Biochemist: The target is a bacterial acylphosphatase: MTERQRRYFLVAGRVQGVGFRYFTRATACELGLGGFVRNRPDGLVEIEVEGEVVAMGEFEKAVRKGPPGARVETFTTEPRPLAASSPREFTIAV

The starting nanobody, numbered sequentially, is: QVQLVESGGGLVQPGGSLRLSCAASGFTSGIIIMGWYRQAPGKQRELVARFFSNGSTNYADSVKGRFTISGDNAKNTVYLQMNSLKPEDTAVYYCNADKGGGLDPGDYGKYWGQGTQVTVSS

A model of the two together, with the target as the first chain:
């Protein structure tokens, strides 16, 4: 039985303009996860991601480190209800 | 109905202190940040301090060491203790509550108070 979860992440630090969103999408795609990543006007990066719980754990680990050039200073997470339809892709949202 | 109510603004002399409060009501759950922004006349609104739901804080460089944000997650309330106030701290201070985003861009950063005036003048 494959357990699924959905989580929201909010990331602060040197996280915009450093390839963070592309790194996040690449990581999600590698792990078979759906959702989105978005730069916020206030300088934060937000992520909502859904999938198999083991892959979600690996995703969180990778995003906490971030790509080269990023500095993650604050990393906050919240559980979210599963989407009505499992997302098939991970996008960079505007 | 969602409401944010600020209080504690006023007129103080340089070097003085004020404590701002902001109570959020009408939220059932999901506030991930509460914080304070300020806007001086003719300037853009700027971040002062954030209180994250996990207890972390961050501050604008201009207020570090002088201002302290604290919060009570159970009451959806944050406080801003402002010490060693300077004339350049004069602004309208706005409370912000943030539930984070979904795919709808309008879901984040949406809840603001009406603001409370802080004036630092000799």
């Amino acid at each position: 039985m494959t357990e699924r979860q959905r989580r929201y992440f909010l990331v602060a630090g040197r996280v915009q303009g450093v390839g963070f969103r592309y790194f996040t999408r690449a990581t999600a795609c590698e792990l078979g996860l759906g959702g989105f990543v978005r730069n916020r006007p206030d300088g934060l990066v937000e992520i909502e991601v859904e999938g198999e719980v083991v892959a979600m754990g690996e995703f969180e680990k990778a995003v906490r480190k971030g790509p080269p050039g990023a500095r993650v200073e604050t990393f906050t997470t919240e559980p979210r209800p599963l989407a009505a339809s499992s997302p098939r892709e991970f996008t960079i949202a505007v | 109905q969602v409401q944010l109510v600020e209080s504690g603004g006023g007129l103080v002399q340089p070097g003085g202190s004020l404590r701002l409060s902001c109570a959020a009501s009408g939220f059932t759950s999901g506030i991930i940040i509460m914080g304070w922004y300020r806007q001086a006349p003719g300037k853009q609104r700027e971040l002062v301090a954030r209180f994250f739901s996990n207890g972390s804080t961050n501050y604008a460089d201009s207020v570090k060491g002088r201002f302290t944000i604290s919060g009570d997650n159970a009451k959806n309330t944050v406080y801003l203790q402002m010490n060693s106030l300077k004339p350049e701290d004069t602004a309208v201070y706005y409370c912000n509550a943030d539930k984070g985003g979904g795919l709808d861009p309008g879901d984040y950063g949406k809840y603001w108070g009406q603001g409370t005036q802080v004036t630092v003048s000799s």

Structural biologist: All the structures and binding effects here are computed estimates, and it would take experiments to confirm them.

Biochemist: The first step is S53→Q, in the nanobody's CDR2. What does it do?

Structural biologist: It is predicted to leave binding about the same. The serine only grazes the target's T76 and E78, and the longer glutamine grazes T77 and E78. It has more reach but finds no firm partner, so the starting design remains our template, the best so far and the base for the next edit.

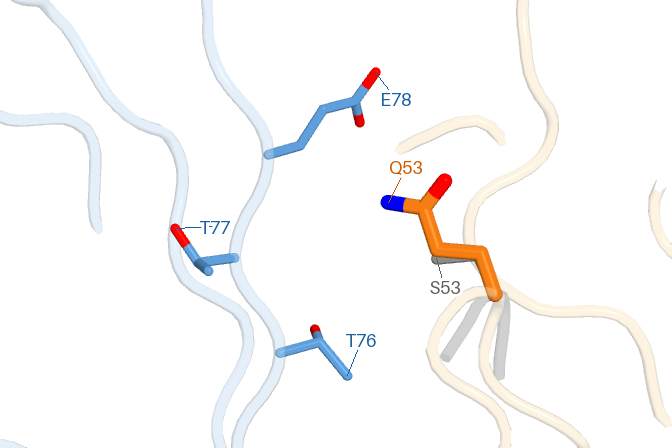
S53→Q beside target T76, T77 and E78, with the old side chain in gray, the new one in orange and target residues in blue. Here and below, any dashes link polar atoms that lie close in one sampled model; the text counts only contacts that most of the models share.

Biochemist: What about G101→D/Y108→N, both in CDR3?

Structural biologist: The pair is predicted to diminish binding. In the template, the backbone of G101 hydrogen-bonds to the target's E46 and R80, while Y108 lies against target R38, R40, P41 and E46. The variant cannot be placed with confidence. An aspartate near E46 could be repelled, and asparagine lacks tyrosine's broad ring, but either edit might be responsible. Neither is kept.

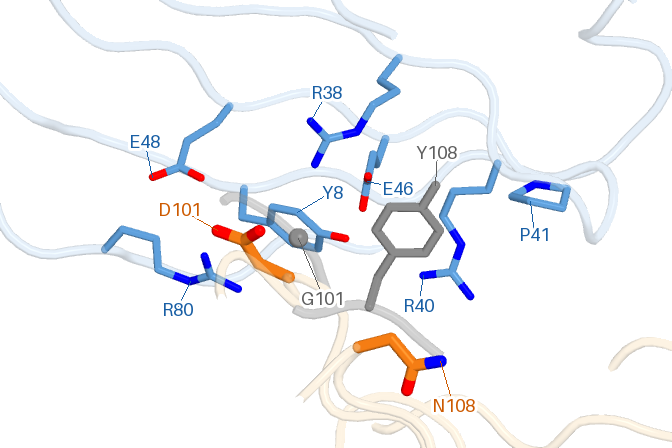
G101→D/Y108→N with target Y8, R38, R40, P41, E46, E48 and R80.

Biochemist: And F52→Y/G101→S, in CDR2 and CDR3?

Structural biologist: Here the prediction is a large boost in binding. S101 keeps the backbone hydrogen bonds to target E46 and R80 and adds side-chain bonds to R38 and E46. A small, neutral hydroxyl can both donate and accept, which suits this mix of charges. At 52, phenylalanine touches target L10 and T74, whereas tyrosine rests on T74.

Elsewhere in CDR3, L103 gains contact with target G35, D104 forms a salt bridge with R6, and Y108 meets R80. This step cannot divide the credit between the edits, and both enter the template.

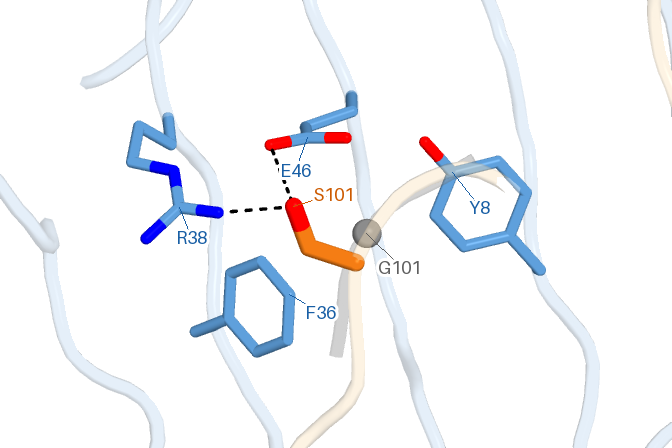
G101→S with target Y8, F36, R38 and E46.

Biochemist: Next is L103→W, further along CDR3.

Structural biologist: That is predicted to boost binding. Leucine sits against the target's R6, G35, F36, E48 and P87, with a backbone hydrogen bond to E48. Tryptophan keeps that bond and lies over G35, F36 and P87. It gains no new partners, so the contacts alone don't explain the improvement. Its flat ring may simply cover this patch better, since a glycine leaves room on the strand beside the aromatic F36. W103 is carried forward.

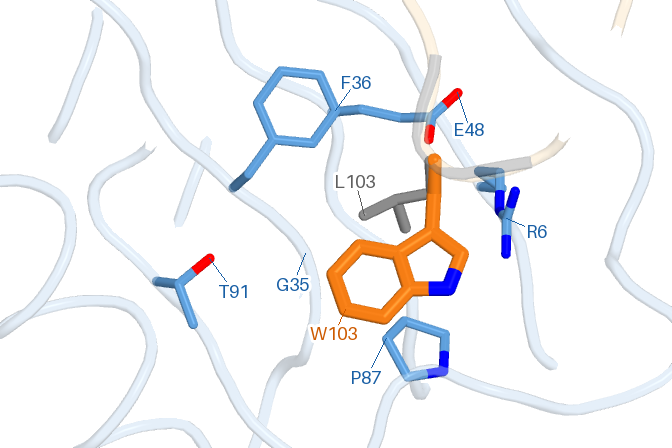
L103→W among target R6, G35, F36, E48, P87 and T91.

Biochemist: What happens with Y52→F, restoring the original residue?

Structural biologist: Binding is predicted to diminish sharply. Tyrosine touches target L10 and T74, while phenylalanine settles against L44, T74 and T76. The nanobody's R50 and S56 pick up contacts nearby, but W103 loses target G35 and P87 and its backbone bond to E48. Removing the hydroxyl may shift how the nanobody sits in this design, at the expense of CDR3. Y52 stays.

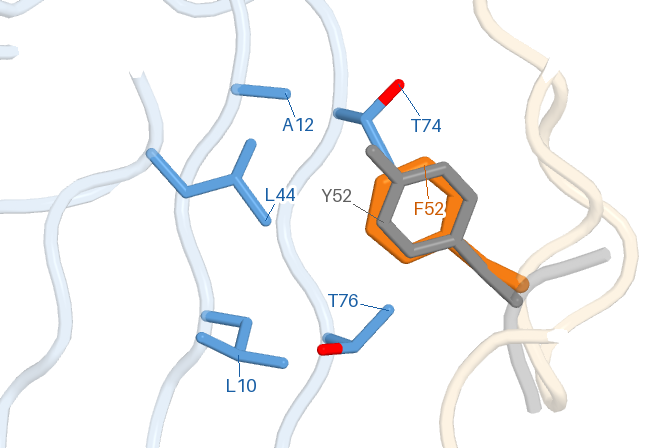
Y52→F with target L10, A12, L44, T74 and T76.

Biochemist: How does S101→G/W103→D fare?

Structural biologist: It is predicted to diminish binding greatly, and no reliable arrangement of the complex emerges. Glycine removes the hydroxyl that bonds to target E46. Aspartate replaces the ring covering G35, F36 and P87 with a negative charge near the target's E48. Both are plausible costs, and the template is unchanged.

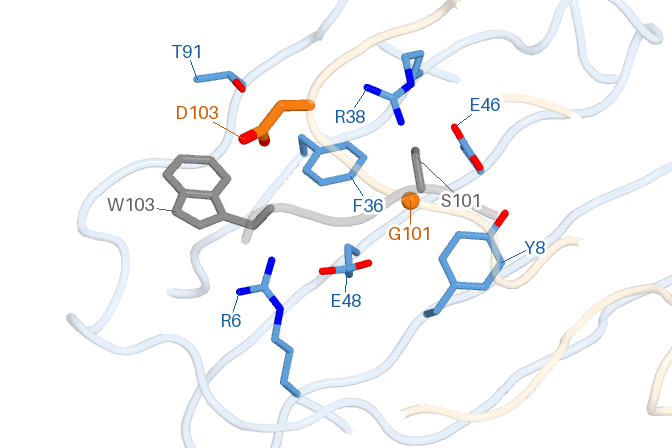
S101→G/W103→D with target R6, Y8, F36, R38, E46, E48 and T91.

Biochemist: Suppose the glycine has a different partner, as in S101→G/K110→F.

Structural biologist: Again, predicted binding is much diminished. K110, late in CDR3, forms a salt bridge with the target's D42, though it also sits near the like-charged R40. Phenylalanine would remove both the attraction and the repulsion, while glycine gives up the serine's bond to E46. The variant's position is too uncertain to show which matters more, and we keep neither.

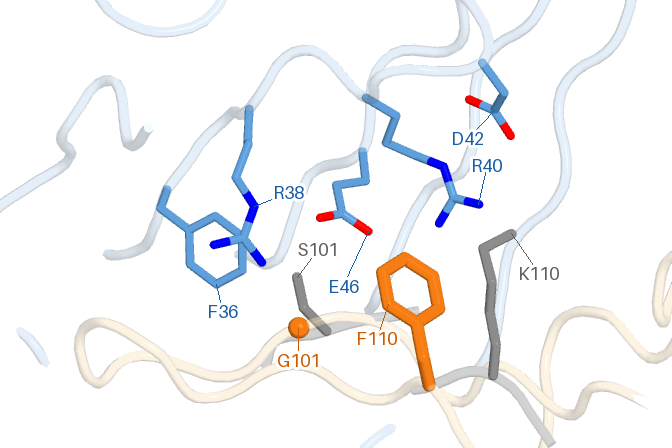
S101→G/K110→F with target F36, R38, R40, D42 and E46.

Biochemist: Then I32→L/S101→G, which brings in CDR1?

Structural biologist: This too is predicted to diminish binding heavily. The nanobody's I32 spans target Y8, L10, T76 and E78, but leucine, branching further from the backbone, reaches only Y8 and L10. G101 merely brushes Y8, E46 and R80, without the serine's hydrogen bonds.

The nanobody also loses the bond from S53 to target E78, the salt bridge from D104 to R6 and Y108's contact with R80, although Y108 gains P41. The loosening is widespread and can't be assigned to one edit. Both are dropped.

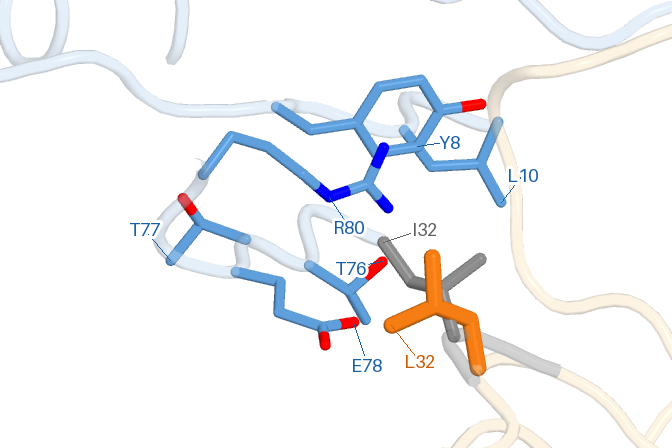
I32→L with target Y8, L10, T76, T77, E78 and R80.

Biochemist: What comes of G30→S/Y108→R, in CDR1 and CDR3?

Structural biologist: Predicted binding diminishes steeply, with no trustworthy placement on the target. G30 has no lasting contact, though a glycine can matter for loop shape. Y108 leans on the target's R80, so arginine there would bring positive charges together. That is a reasonable suspect, but an unproven one. The template stands.

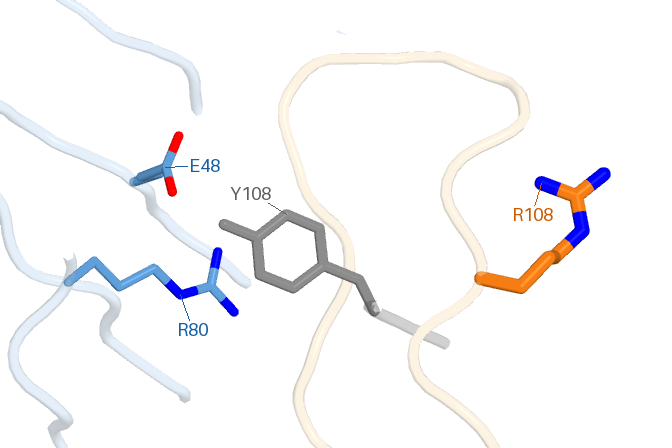
Y108→R laid onto the template's pose, with target E48 and R80.

Biochemist: And D104→P, in CDR3?

Structural biologist: Binding is predicted to stay roughly level. Aspartate's salt bridge to target R6 disappears, and proline makes no consistent contact. W103 gains a backbone hydrogen bond to R6 but loses G35 and P87, and K110 loses its salt bridge to D42. The new bond or a stiffer loop may offset those losses. The bridge to R6 appears dispensable here, but with no gain we retain D104.

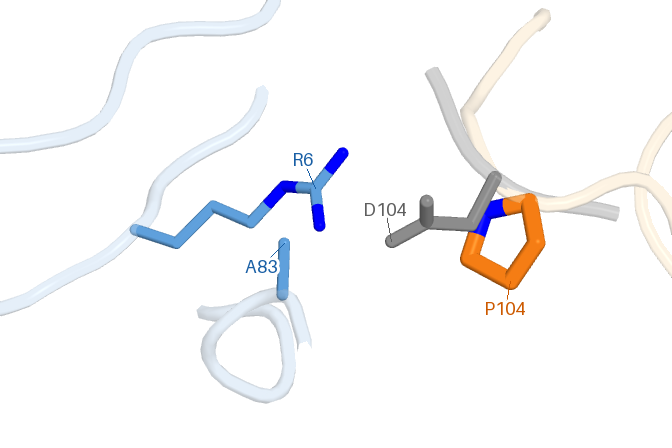
D104→P near target R6 and A83.

Biochemist: Back in CDR1, what does I33→S do?

Structural biologist: It is predicted to diminish binding severely. Isoleucine makes a hydrophobic contact with L10, on one of the target's strands, and with serine the complex has no dependable model. A small polar side chain probably leaves that leucine poorly covered, and it may also give less support to the nanobody's own loops. Even a modest-looking contact can matter, so I33 stays.

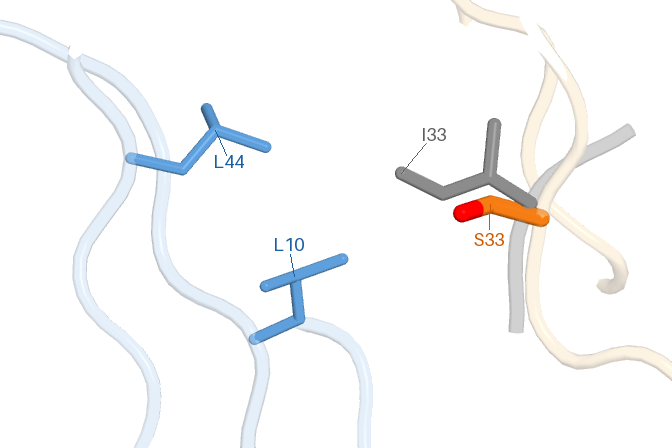
I33→S with target L10 and L44.

Biochemist: Now P105→D, in CDR3.

Structural biologist: A boost in binding is predicted, although neither proline nor aspartate holds a contact with the target. The gains are at neighboring positions: W103 reaches target A83, and Y108 hydrogen-bonds to R6. Releasing proline's backbone constraint may let the loop settle more closely, and the negative charge might suit the arginine-rich surface. D105 joins the template.

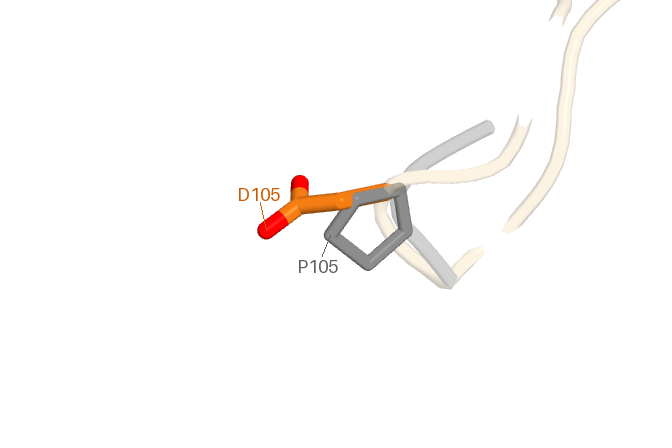
P105→D, with no target residue close enough to be drawn.

Biochemist: What about W103→D by itself?

Structural biologist: Alone, it is predicted to diminish binding drastically. In this template the tryptophan nestles among target R6, G35, F36, E48, V49, E50, A83 and P87, with its backbone bonded to E48. Aspartate holds on to F36 only, and both D104 and Y108 lose their links to R6. The site seems to need a large, mostly nonpolar surface, and a small acid near E48 and E50 is a poor substitute. We keep W103.

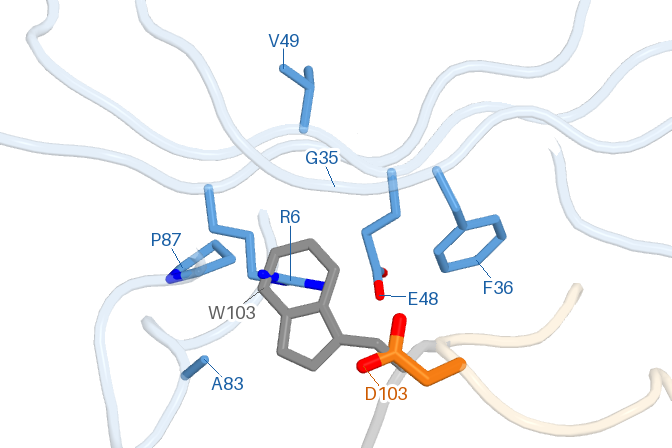
W103→D with target R6, G35, F36, E48, V49, A83 and P87.

Biochemist: And S101→G/W103→D, now with D105 present?

Structural biologist: As before, binding is predicted to diminish greatly, and the nanobody finds no convincing position. The serine's side-chain bond to target E46 goes, along with the tryptophan's broad coverage. Since W103→D is so costly alone, this says little about the glycine's share. The template is unaltered.

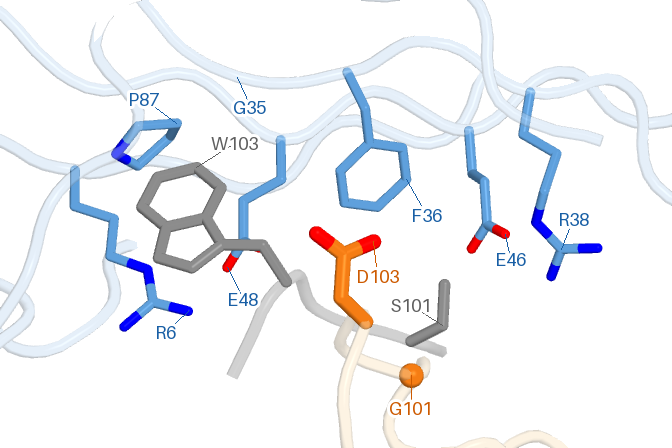
S101→G/W103→D laid onto the template's pose, with target R6, G35, F36, R38, E46, E48 and P87.

Biochemist: How about G100→I/W103→R, both in CDR3?

Structural biologist: Together they are predicted to diminish binding markedly. G100 lies in light contact with the target's Y8, R40, E46 and R80, where a branched side chain may not fit. Arginine at 103 might pair with target E48 or E50, but it gives up the indole ring and brings positive charge toward R6. With no credible model of the complex these remain inferences, and neither edit is kept.

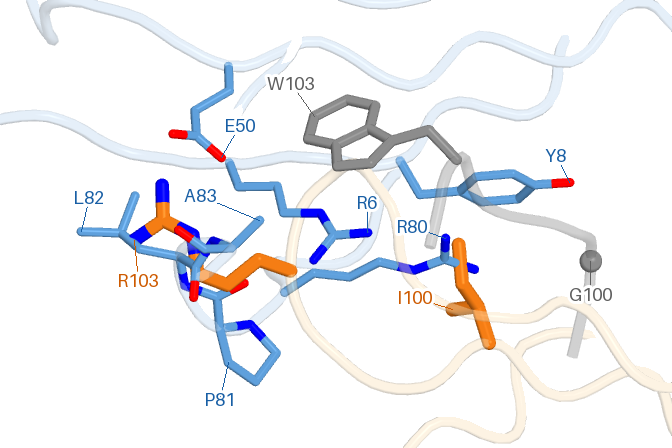
G100→I/W103→R laid onto the template's pose, with target R6, Y8, E50, R80, P81, L82 and A83.

Biochemist: What does Y52→F do in the current template?

Structural biologist: This time predicted binding hardly changes. Tyrosine rests on target T74 and T76, and phenylalanine on L44 and T74. As earlier, the nanobody's R50 gains L44 and a hydrogen bond to the backbone of D42, and S56 gains T74. Now, however, W103 keeps its contacts. Perhaps D105, the only difference between the templates, helps CDR3 tolerate the shift. The hydroxyl's value evidently depends on context, and Y52 remains.

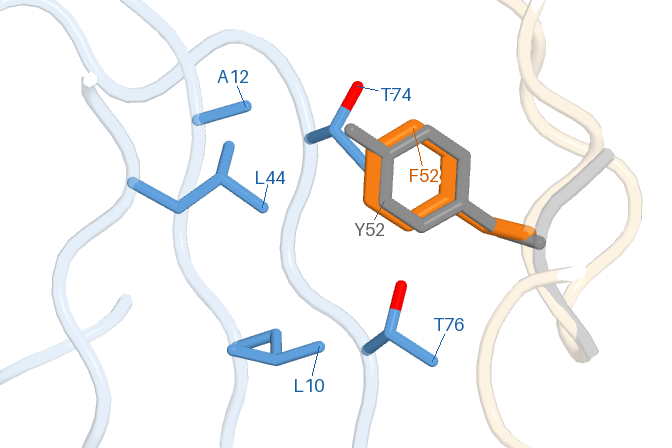
Y52→F in the D105 template, with target L10, A12, L44, T74 and T76.

Biochemist: Next, K99→S/S101→T, in CDR3.

Structural biologist: The prediction is strongly diminished binding, which the contacts don't readily explain. S99 preserves lysine's backbone hydrogen bond to target R80. T101 keeps the bonds to E46 and R80, adds one to R38 and presses against E46. Y52 loses target T76, but the nanobody's D98 also moves away from the like-charged D42. Threonine's extra methyl might strain the loop, or the lysine might support it. Neither edit goes forward.

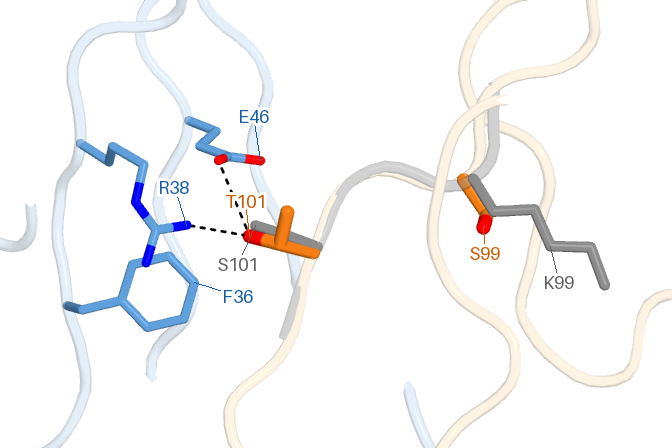
K99→S/S101→T with target F36, R38 and E46.

Biochemist: And N54→S/G100→N, in CDR2 and CDR3?

Structural biologist: That combination is predicted to diminish binding substantially, leaving the binding geometry unresolved. N54 hydrogen-bonds to the backbone of target F75 and lies against T76, which the shorter serine may not manage. Asparagine at 100 adds bulk where glycine skims target Y8, R40, E46 and R80. Either could be the cause, so the template stays.

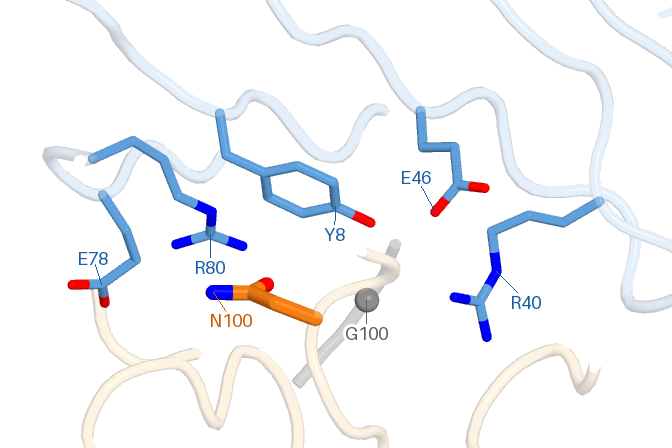
G100→N with target Y8, R40, E46, E78 and R80.

Biochemist: Which design comes out best overall?

Structural biologist: The one carrying F52→Y/G101→S/L103→W/P105→D. Its interface is modelled with confidence, and it is predicted to bind far better than the start. Its sequence is: QVQLVESGGGLVQPGGSLRLSCAASGFTSGIIIMGWYRQAPGKQRELVARFYSNGSTNYADSVKGRFTISGDNAKNTVYLQMNSLKPEDTAVYYCNADKGSGWDDGDYGKYWGQGTQVTVSS

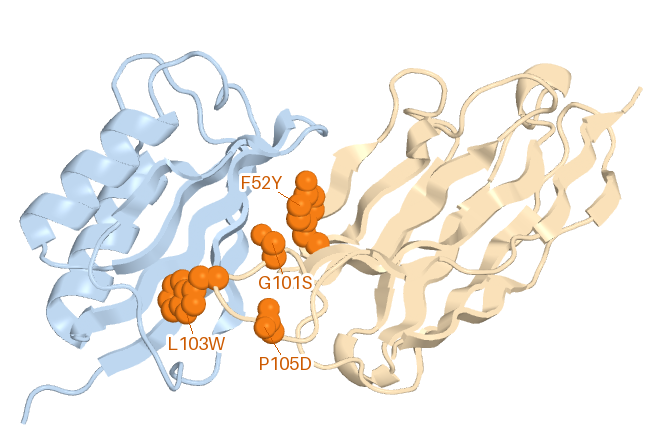
The whole final complex, with the target in pale blue, the nanobody in pale orange and side chains that differ from the start as orange spheres.

Biochemist: So what does this target want from a binder?

Structural biologist: The predictions favor nonpolar contact on its strands, supported by well-placed hydrogen bonds. The clearest preferences are for tryptophan at binder position 103, over target G35, F36 and P87, and a hydrophobic residue such as isoleucine at 33, against L10. Serine at 101 suits target E46, though it is never changed alone. At 105, aspartate is preferred to proline, apparently through its effect on the loop.

In CDR2, tyrosine at 52, against target T74, is the safer aromatic, although phenylalanine can match it. Binder I32, N54, G100 and Y108 are worth preserving, with the caution that they change only in pairs, while positions 53 and 104 show some tolerance.

The predictions argue against a small acid at 103 or a small polar residue at 33 and, less certainly, against bulk at 100, an acid at 101 or a positive charge facing target R80.